# Mutating a nanobody against a putative integron gene cassette protein

The binder covered a mostly helical surface near the N-terminus of the target, a putative integron gene cassette protein from an uncultured bacterium. Leucines and alanines lay among charged side chains there, with loops at the edges.

Target sequence: MINTAMDLEALILQELRYFDSEDQRRAFLAARTSPAEVIQSCSWGAPDDRHACIVIARDARCQIVWCPTGFGPSFPWSVQEIGETDLGMDCDWDAYLYEAFVSSTLWSGGLPEGFIRMVRGERASGAV

Starting nanobody: EVQLVESGGGLVQAGGSLRLSCVASGIGANLDLAAWYRQPPGNERDWVATIFGDITTYADSVKGRFTVSRDNAKNTLYLQMNSLEPEDTATYYCWDVDNDIWGQGTLVTVSS

This is the structural model for those sequences.
């Protein structure tokens, strides 16, 4: 549960408890940036739909953002290309920070083995 | 029952230094992933610094002036504060993130 929710740093620290390893926690913390607000649109929403998103980590290719108002407070995390100005699609947003992190280039160790098997299984069964 | 007790706060002149301590006790107490926060008078609490293993991160407002460290033998987290400014006046709290336990806080007052 997002505690008082207004303290994004506390939320991030609580989410680190769910990372798979110390190496993942270390890689994420090394990629942290000072929180920076960016306003993003939603191509799939109402014409004037605008949301304040907070960039909290990045590398040369991607950024991790937090936005509880985009697709809802249950899915506030996303990994995006650097400089993105649109929320994208609901499937681009995750419930947990570690899901966005492991999908990003910030994690040089690759995807968790369980995640890889899930993707392979879905592709094998639904290969169309 | 894990408990955290901060100490070392007090009155200090601008430009001075102060070291805060946070002692963790109780079964399961550790400070592997821990943070310092502060609450200035009349304001909301703000993040100050985080330590995880040998990795430390700092809020921009304190970077270069504050240093977080840990003494595992004493199960104690430290915050060394140098070049203090009146804006650093606050109650300082430590947080054991993995156990989700906060200390009671220690007041730091920086006079101009």
């Amino acid at each position: 549960m997002i505690n008082t929710a207004m303290d994004l740093e506390a939320l991030i620290l609580q989410e680190l408890r769910y990372f798979d390893s110390e190496d993942q926690r270390r890689a994420f913390l090394a990629a942290r940036t000072s929180p920076a607000e960016v306003i993003q649109s939603c191509s799939w929403g109402a014409p004037d739909d605008r949301h304040a998103c907070i960039v909290i980590a990045r590398d040369a290719r991607c950024q991790i953002v937090w936005c509880p108002t985009g697709f809802g407070p249950s899915f506030p995390w996303s990994v995006q290309e650097i400089g993105e100005t649109d929320l994208g699609m609901d499937c681009d947003w995750d419930a947990y920070l570690y899901e966005a992190f492991v999908s990003s280039t910030l994690w040089s160790g690759g995807l968790p083995e369980g995640f890889i098997r899930m993707v392979r299984g879905e592709r094998a069964s639904g290969a169309v | 029952e894990v408990q955290l007790v901060e100490s070392g706060g007090g009155l200090v002149q601008a430009g001075g230094s102060l070291r805060l301590s946070c002692v963790a006790s109780g079964i399961g107490a550790n400070l592997d992933l821990a943070a310092w926060y502060r609450q200035p008078p009349g304001n909301e609490r703000d993040w100050v610094a985080t330590i995880f293993g040998d990795i430390t991160t700092y809020a921009d407002s304190v970077k270069g002036r504050f240093t977080v460290s840990r003494d595992n033998a004493k199960n104690t987290l430290y915050l060394q504060m140098n070049s203090l400014e009146p804006e650093d006046t606050a109650t300082y709290y430590c947080w054991d993130v993995d156990n989700d336990i906060w200390g009671q806080g220690t007041l730091v007052t920086v006079s101009s």

All structures and outcomes came from computational prediction, and none was measured. Residues are numbered sequentially along each chain, not by an antibody scheme. Each mutant was made from, and compared with, the best design so far, called the parent.

## 1. W95H

The binder's W95, in CDR3, rested against target A10, L13 and Q14. The predicted outcome of W95H was a large loss of binding. No reliable pose emerged, perhaps because the smaller, more polar histidine could not cover the helix as tryptophan had.

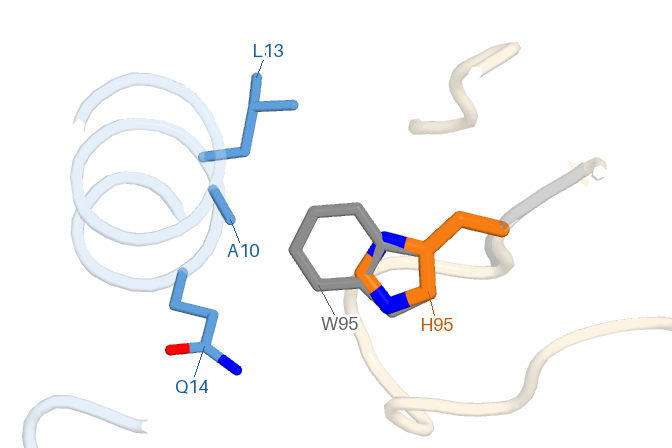
W95H overlaid on the parent's pose near target A10, L13 and Q14, with the old side chain gray, the new one orange and target residues blue. Each close-up shows one of several predicted models, with close polar atoms joined by dashes; the description keeps to bonds found in a majority of the models.

## 2. L33I

L33, in the binder's CDR1, touched target L16. The L33I mutant was predicted to bind about as tightly as the parent, which was kept.

The pose shifted, placing I33 against target L13 and R17. Binder F52 gained contact with L13 and L16, and I55 with R25. Binder Y37 lost its packing and backbone hydrogen bond with A10, while D32 left the like-charged target E22. These gains and losses may have cancelled.

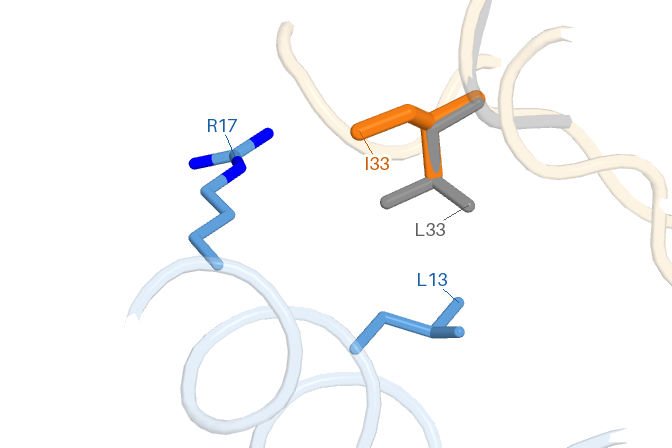
L33I near target L13 and R17, with the parent overlaid on the mutant's pose.

## 3. T50D

The binder's T50, in CDR2, only grazed target E9 and L13. Introducing T50D severely impaired predicted binding and left no dependable model of the complex. Aspartate probably suffered both from burial beside a leucine and from repulsion by E9.

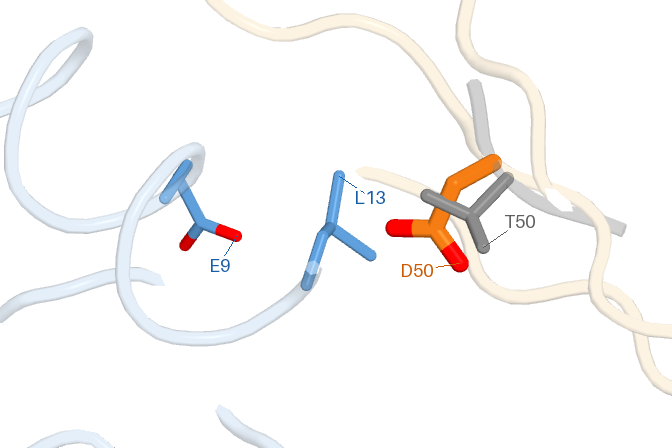
T50D beside target E9 and L13.

## 4. T50K

T50K put a positive charge at the same binder position, on the fringe of target E9 and L13. I read the prediction as a heavy loss for binding. The mutant found no convincing pose, although lysine might have paired with E9. With both charges failing, the site seemed to prefer a small, neutral residue.

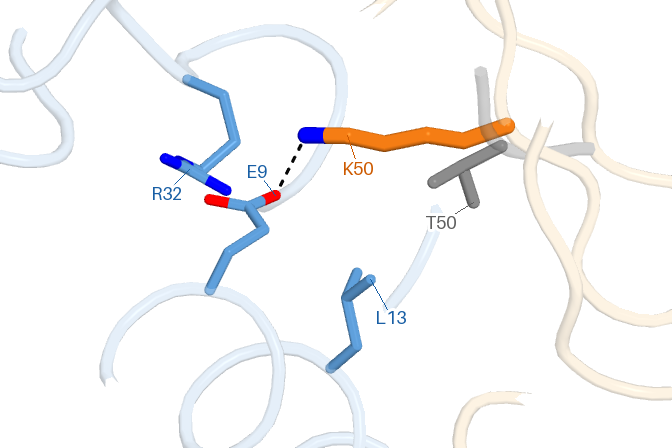
T50K with target E9, L13 and R32.

## 5. F52D

F52, in the binder's CDR2, lay against target E22, R25 and L29. For modelled engagement of the target, F52D was a major setback, and the binder could not be placed with confidence. The ring had probably covered the leucine and the nonpolar stems of the charged residues, whereas aspartate offered little surface and could repel E22.

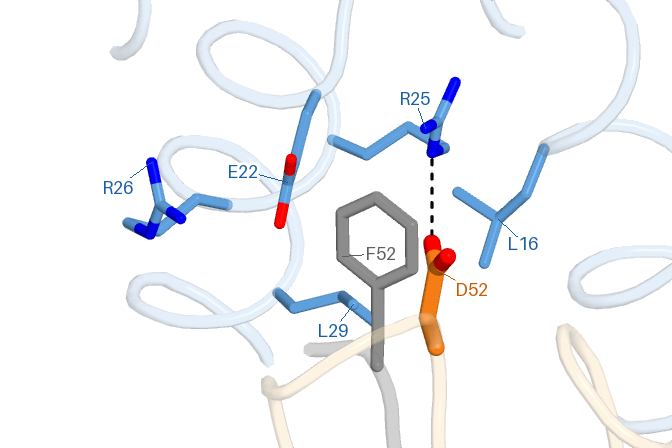
F52D among target L16, E22, R25, R26 and L29.

## 6. I55V

The binder's I55, also in CDR2, packed against target R26 and L29. The I55V mutant was predicted to bind more tightly and became the parent. Valine kept the contact with L29, though not with R26 in this model. The shorter side chain may have fitted more easily, but the contacts did not explain the gain.

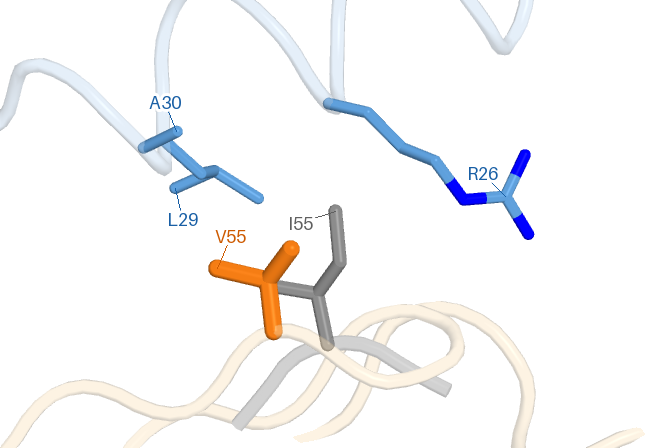
I55V near target R26, L29 and A30.

## 7. D98V

D98, in the binder's CDR3, formed a salt bridge with target R25. D98V sharply weakened computed binding, and no trustworthy pose remained. Valine cannot pair with arginine, so the missing charge was a likely cause.

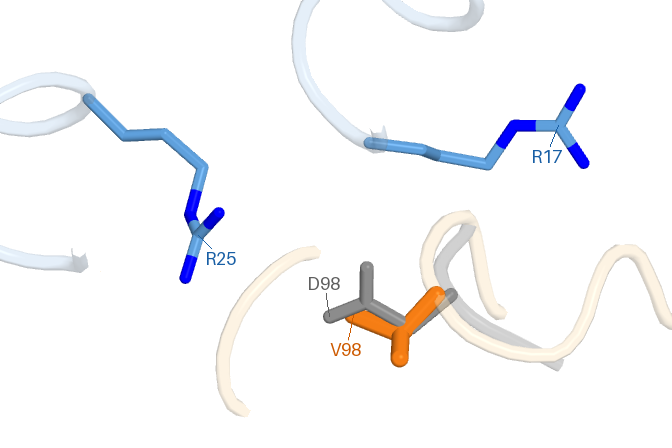
D98V with target R17 and R25.

## 8. N99R

The next CDR3 residue, N99, had no persistent contact with the target. N99R came out as a gain for predicted binding and was carried forward with I55V. Arginine made no lasting contact either, so any explanation, such as an altered loop shape, remained a guess.

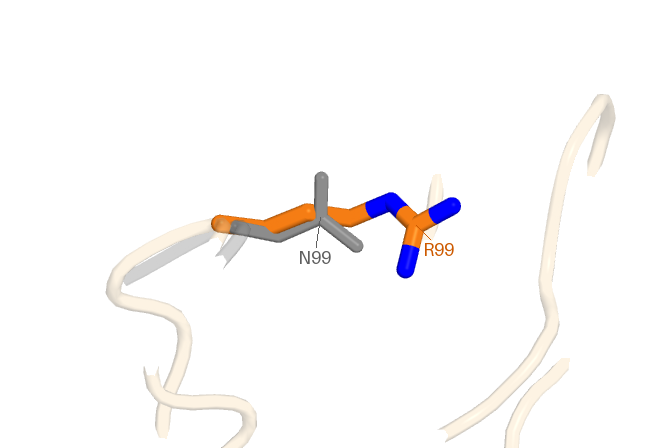
N99R, with no target residue near enough to draw.

## 9. A35W

The binder's A35, at the end of CDR1, just brushed target L13. The computed result of A35W was a steep drop in binding, with no credible pose. The light contact had probably marked a space too narrow for tryptophan.

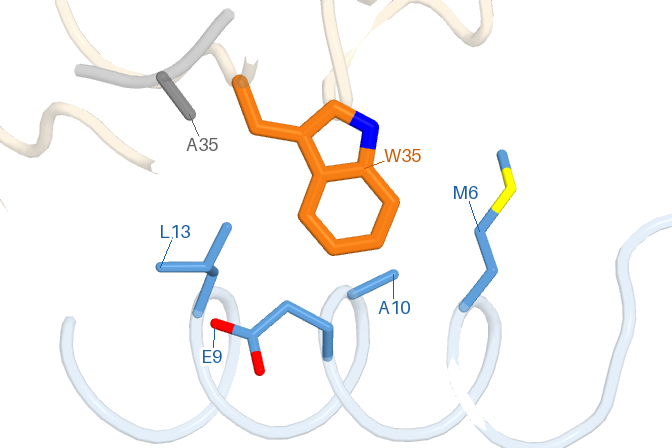
A35W facing target M6, E9, A10 and L13.

## 10. V55I

In the current parent, binder V55 touched both target R26 and L29. The V55I mutant, which restored the original residue, was predicted to bind less tightly, so valine stayed. Isoleucine touched the same residues, leaving the difference unexplained, but the comparison had now favored valine in both directions.

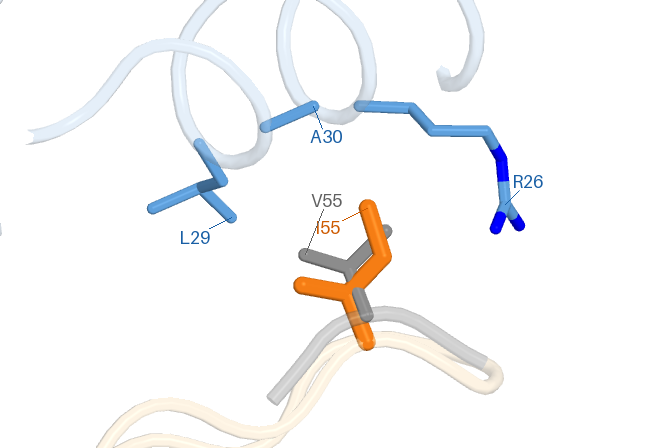
V55I near target R26, L29 and A30.

## 11. W95F

W95F replaced the binder's tryptophan over target A10, L13 and Q14 with another aromatic residue. It greatly reduced predicted binding and gave no reliable complex. A nonpolar ring was apparently insufficient, suggesting that the size or shape of the indole mattered.

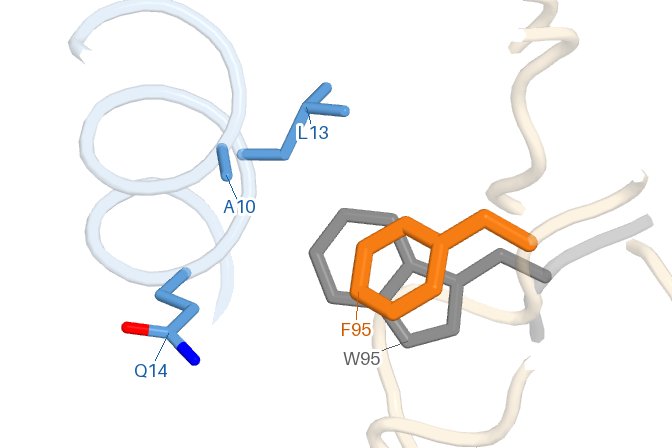
W95F beside target A10, L13 and Q14.

## 12. W95S

W95S put a small hydroxyl-bearing residue where binder W95 met target A10, L13 and Q14. By the prediction, this was a severe loss for binding, and the pose was again uncertain. Histidine, phenylalanine and serine all offered less surface than tryptophan, which plausibly accounted for their shared result.

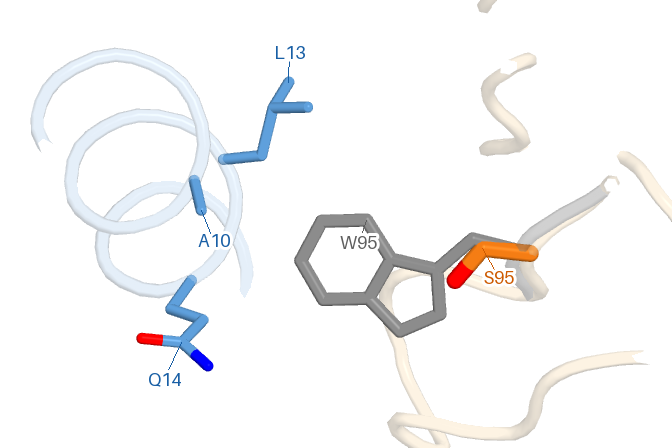
W95S overlaid on the parent's pose near target A10, L13 and Q14.

## 13. G28N

G28, in the binder's CDR1, made no regular contact with the target. The predicted effect of G28N on binding was essentially nil, and the parent was kept. Asparagine also stayed clear of the target, consistent with a position outside the interface.

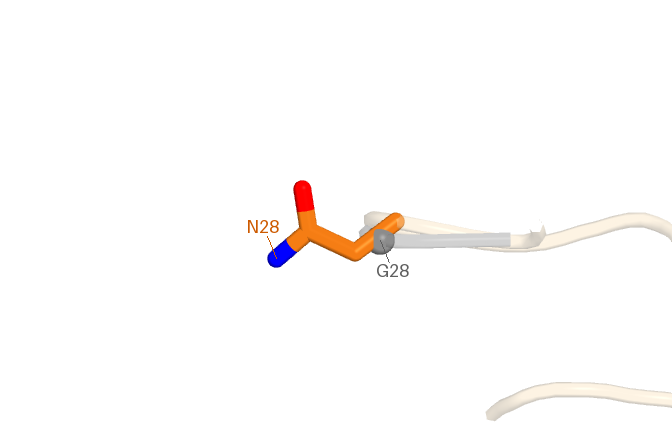
G28N, with no target residue within drawing range.

## 14. T57N

The binder's T57, in CDR2, lightly touched target L29 and R32. The T57N mutant was expected to bind more tightly than the parent, and the mutation joined I55V and N99R. Asparagine hydrogen-bonded to the backbone of L29 and packed against R32. Its amide probably reached a partner that the shorter threonine could not.

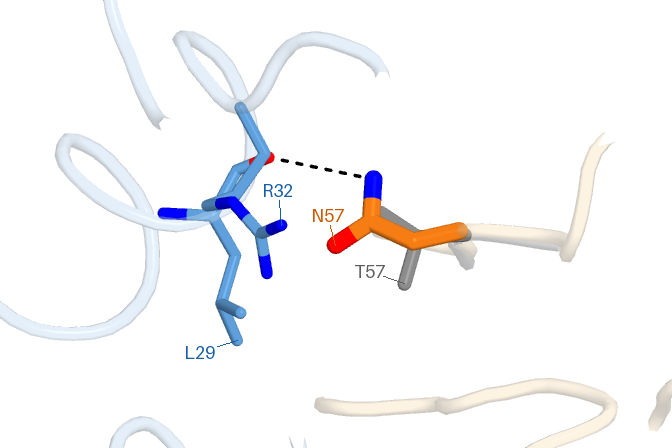
T57N beside target L29 and R32.

## 15. L33S

Binder L33 still rested on target L16. Introducing L33S badly impaired modelled binding, and no convincing pose was found. Serine was presumably too small and polar to maintain the hydrophobic packing.

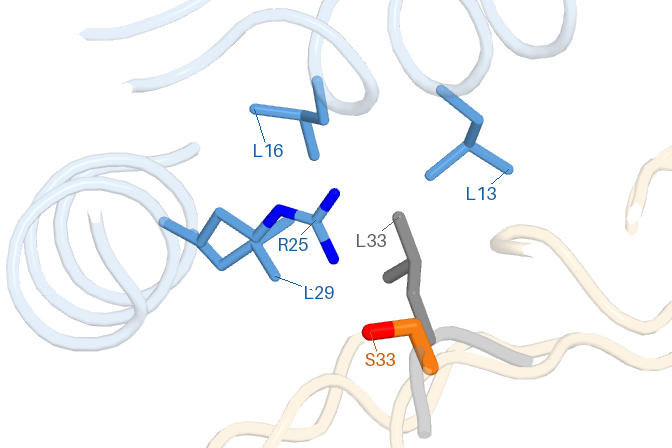
L33S overlaid on the parent's pose near target L13, L16, R25 and L29.

## 16. L33I

L33I again altered the binder residue touching target L16, now in a parent carrying I55V/T57N/N99R. I took the prediction as a loss for binding, and leucine stayed.

I33 packed against target L16 and R25, but CDR3 lost its hold on R17. The backbone hydrogen bond involving binder V97 disappeared, as did the packing and salt bridge from D100. The starting design had lacked those interactions, which may explain why the same mutation had been neutral there.

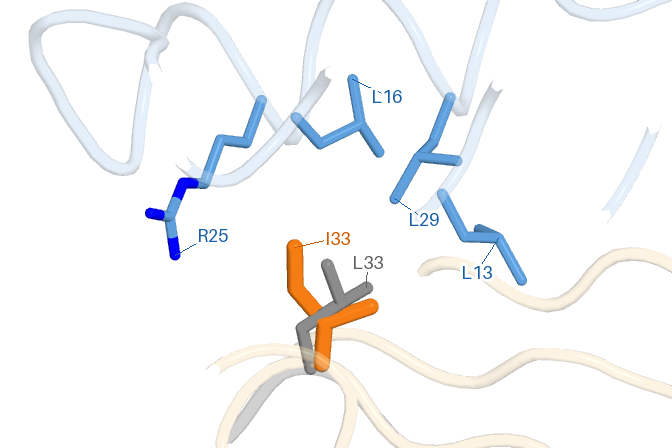
L33I among target L13, L16, R25 and L29.

## The resulting design

The best design overall carried I55V/T57N/N99R. It had a confidently modelled interface and was predicted to bind far better than the starting nanobody.

Final sequence: EVQLVESGGGLVQAGGSLRLSCVASGIGANLDLAAWYRQPPGNERDWVATIFGDVTNYADSVKGRFTVSRDNAKNTLYLQMNSLEPEDTATYYCWDVDRDIWGQGTLVTVSS

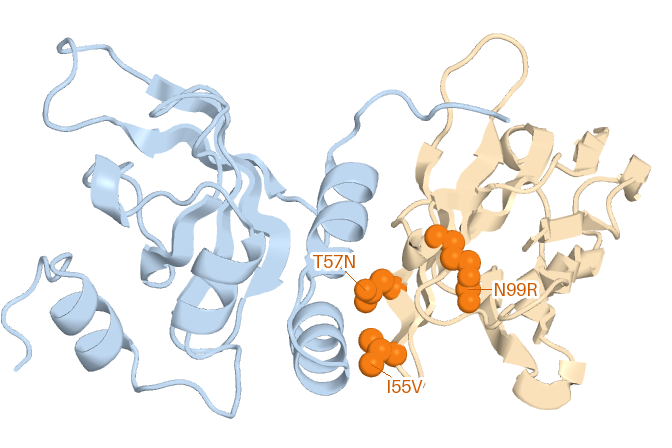
The final complex, with the target pale blue, the binder pale orange and side chains differing from the start as orange spheres.

## What this target wants from a binder

The predictions favored hydrophobic cover for the target's helices: tryptophan at binder position 95 over A10, L13 and Q14, leucine at 33 against L16, and phenylalanine at 52 across E22, R25, R26 and L29. Nearby space appeared limited, favoring alanine at 35, threonine at 50 and valine at 55.

Around this core, the models paired binder aspartates with target arginines: D98 with R25, D54 with R26 and D100 with R17. Of these, only D98 was tested. Asparagine was favored at 57, where it reached the backbone of target L29, and arginine at 99, for no evident reason. Untested framework residues added contacts, including Y37 with target A10, W47 with E9 and D60 with S34.

The predictions argued against shrinking binder W95, putting serine or isoleucine at 33, adding bulk at 35, placing either charge at 50 or aspartate at 52, and stripping the charge from D98.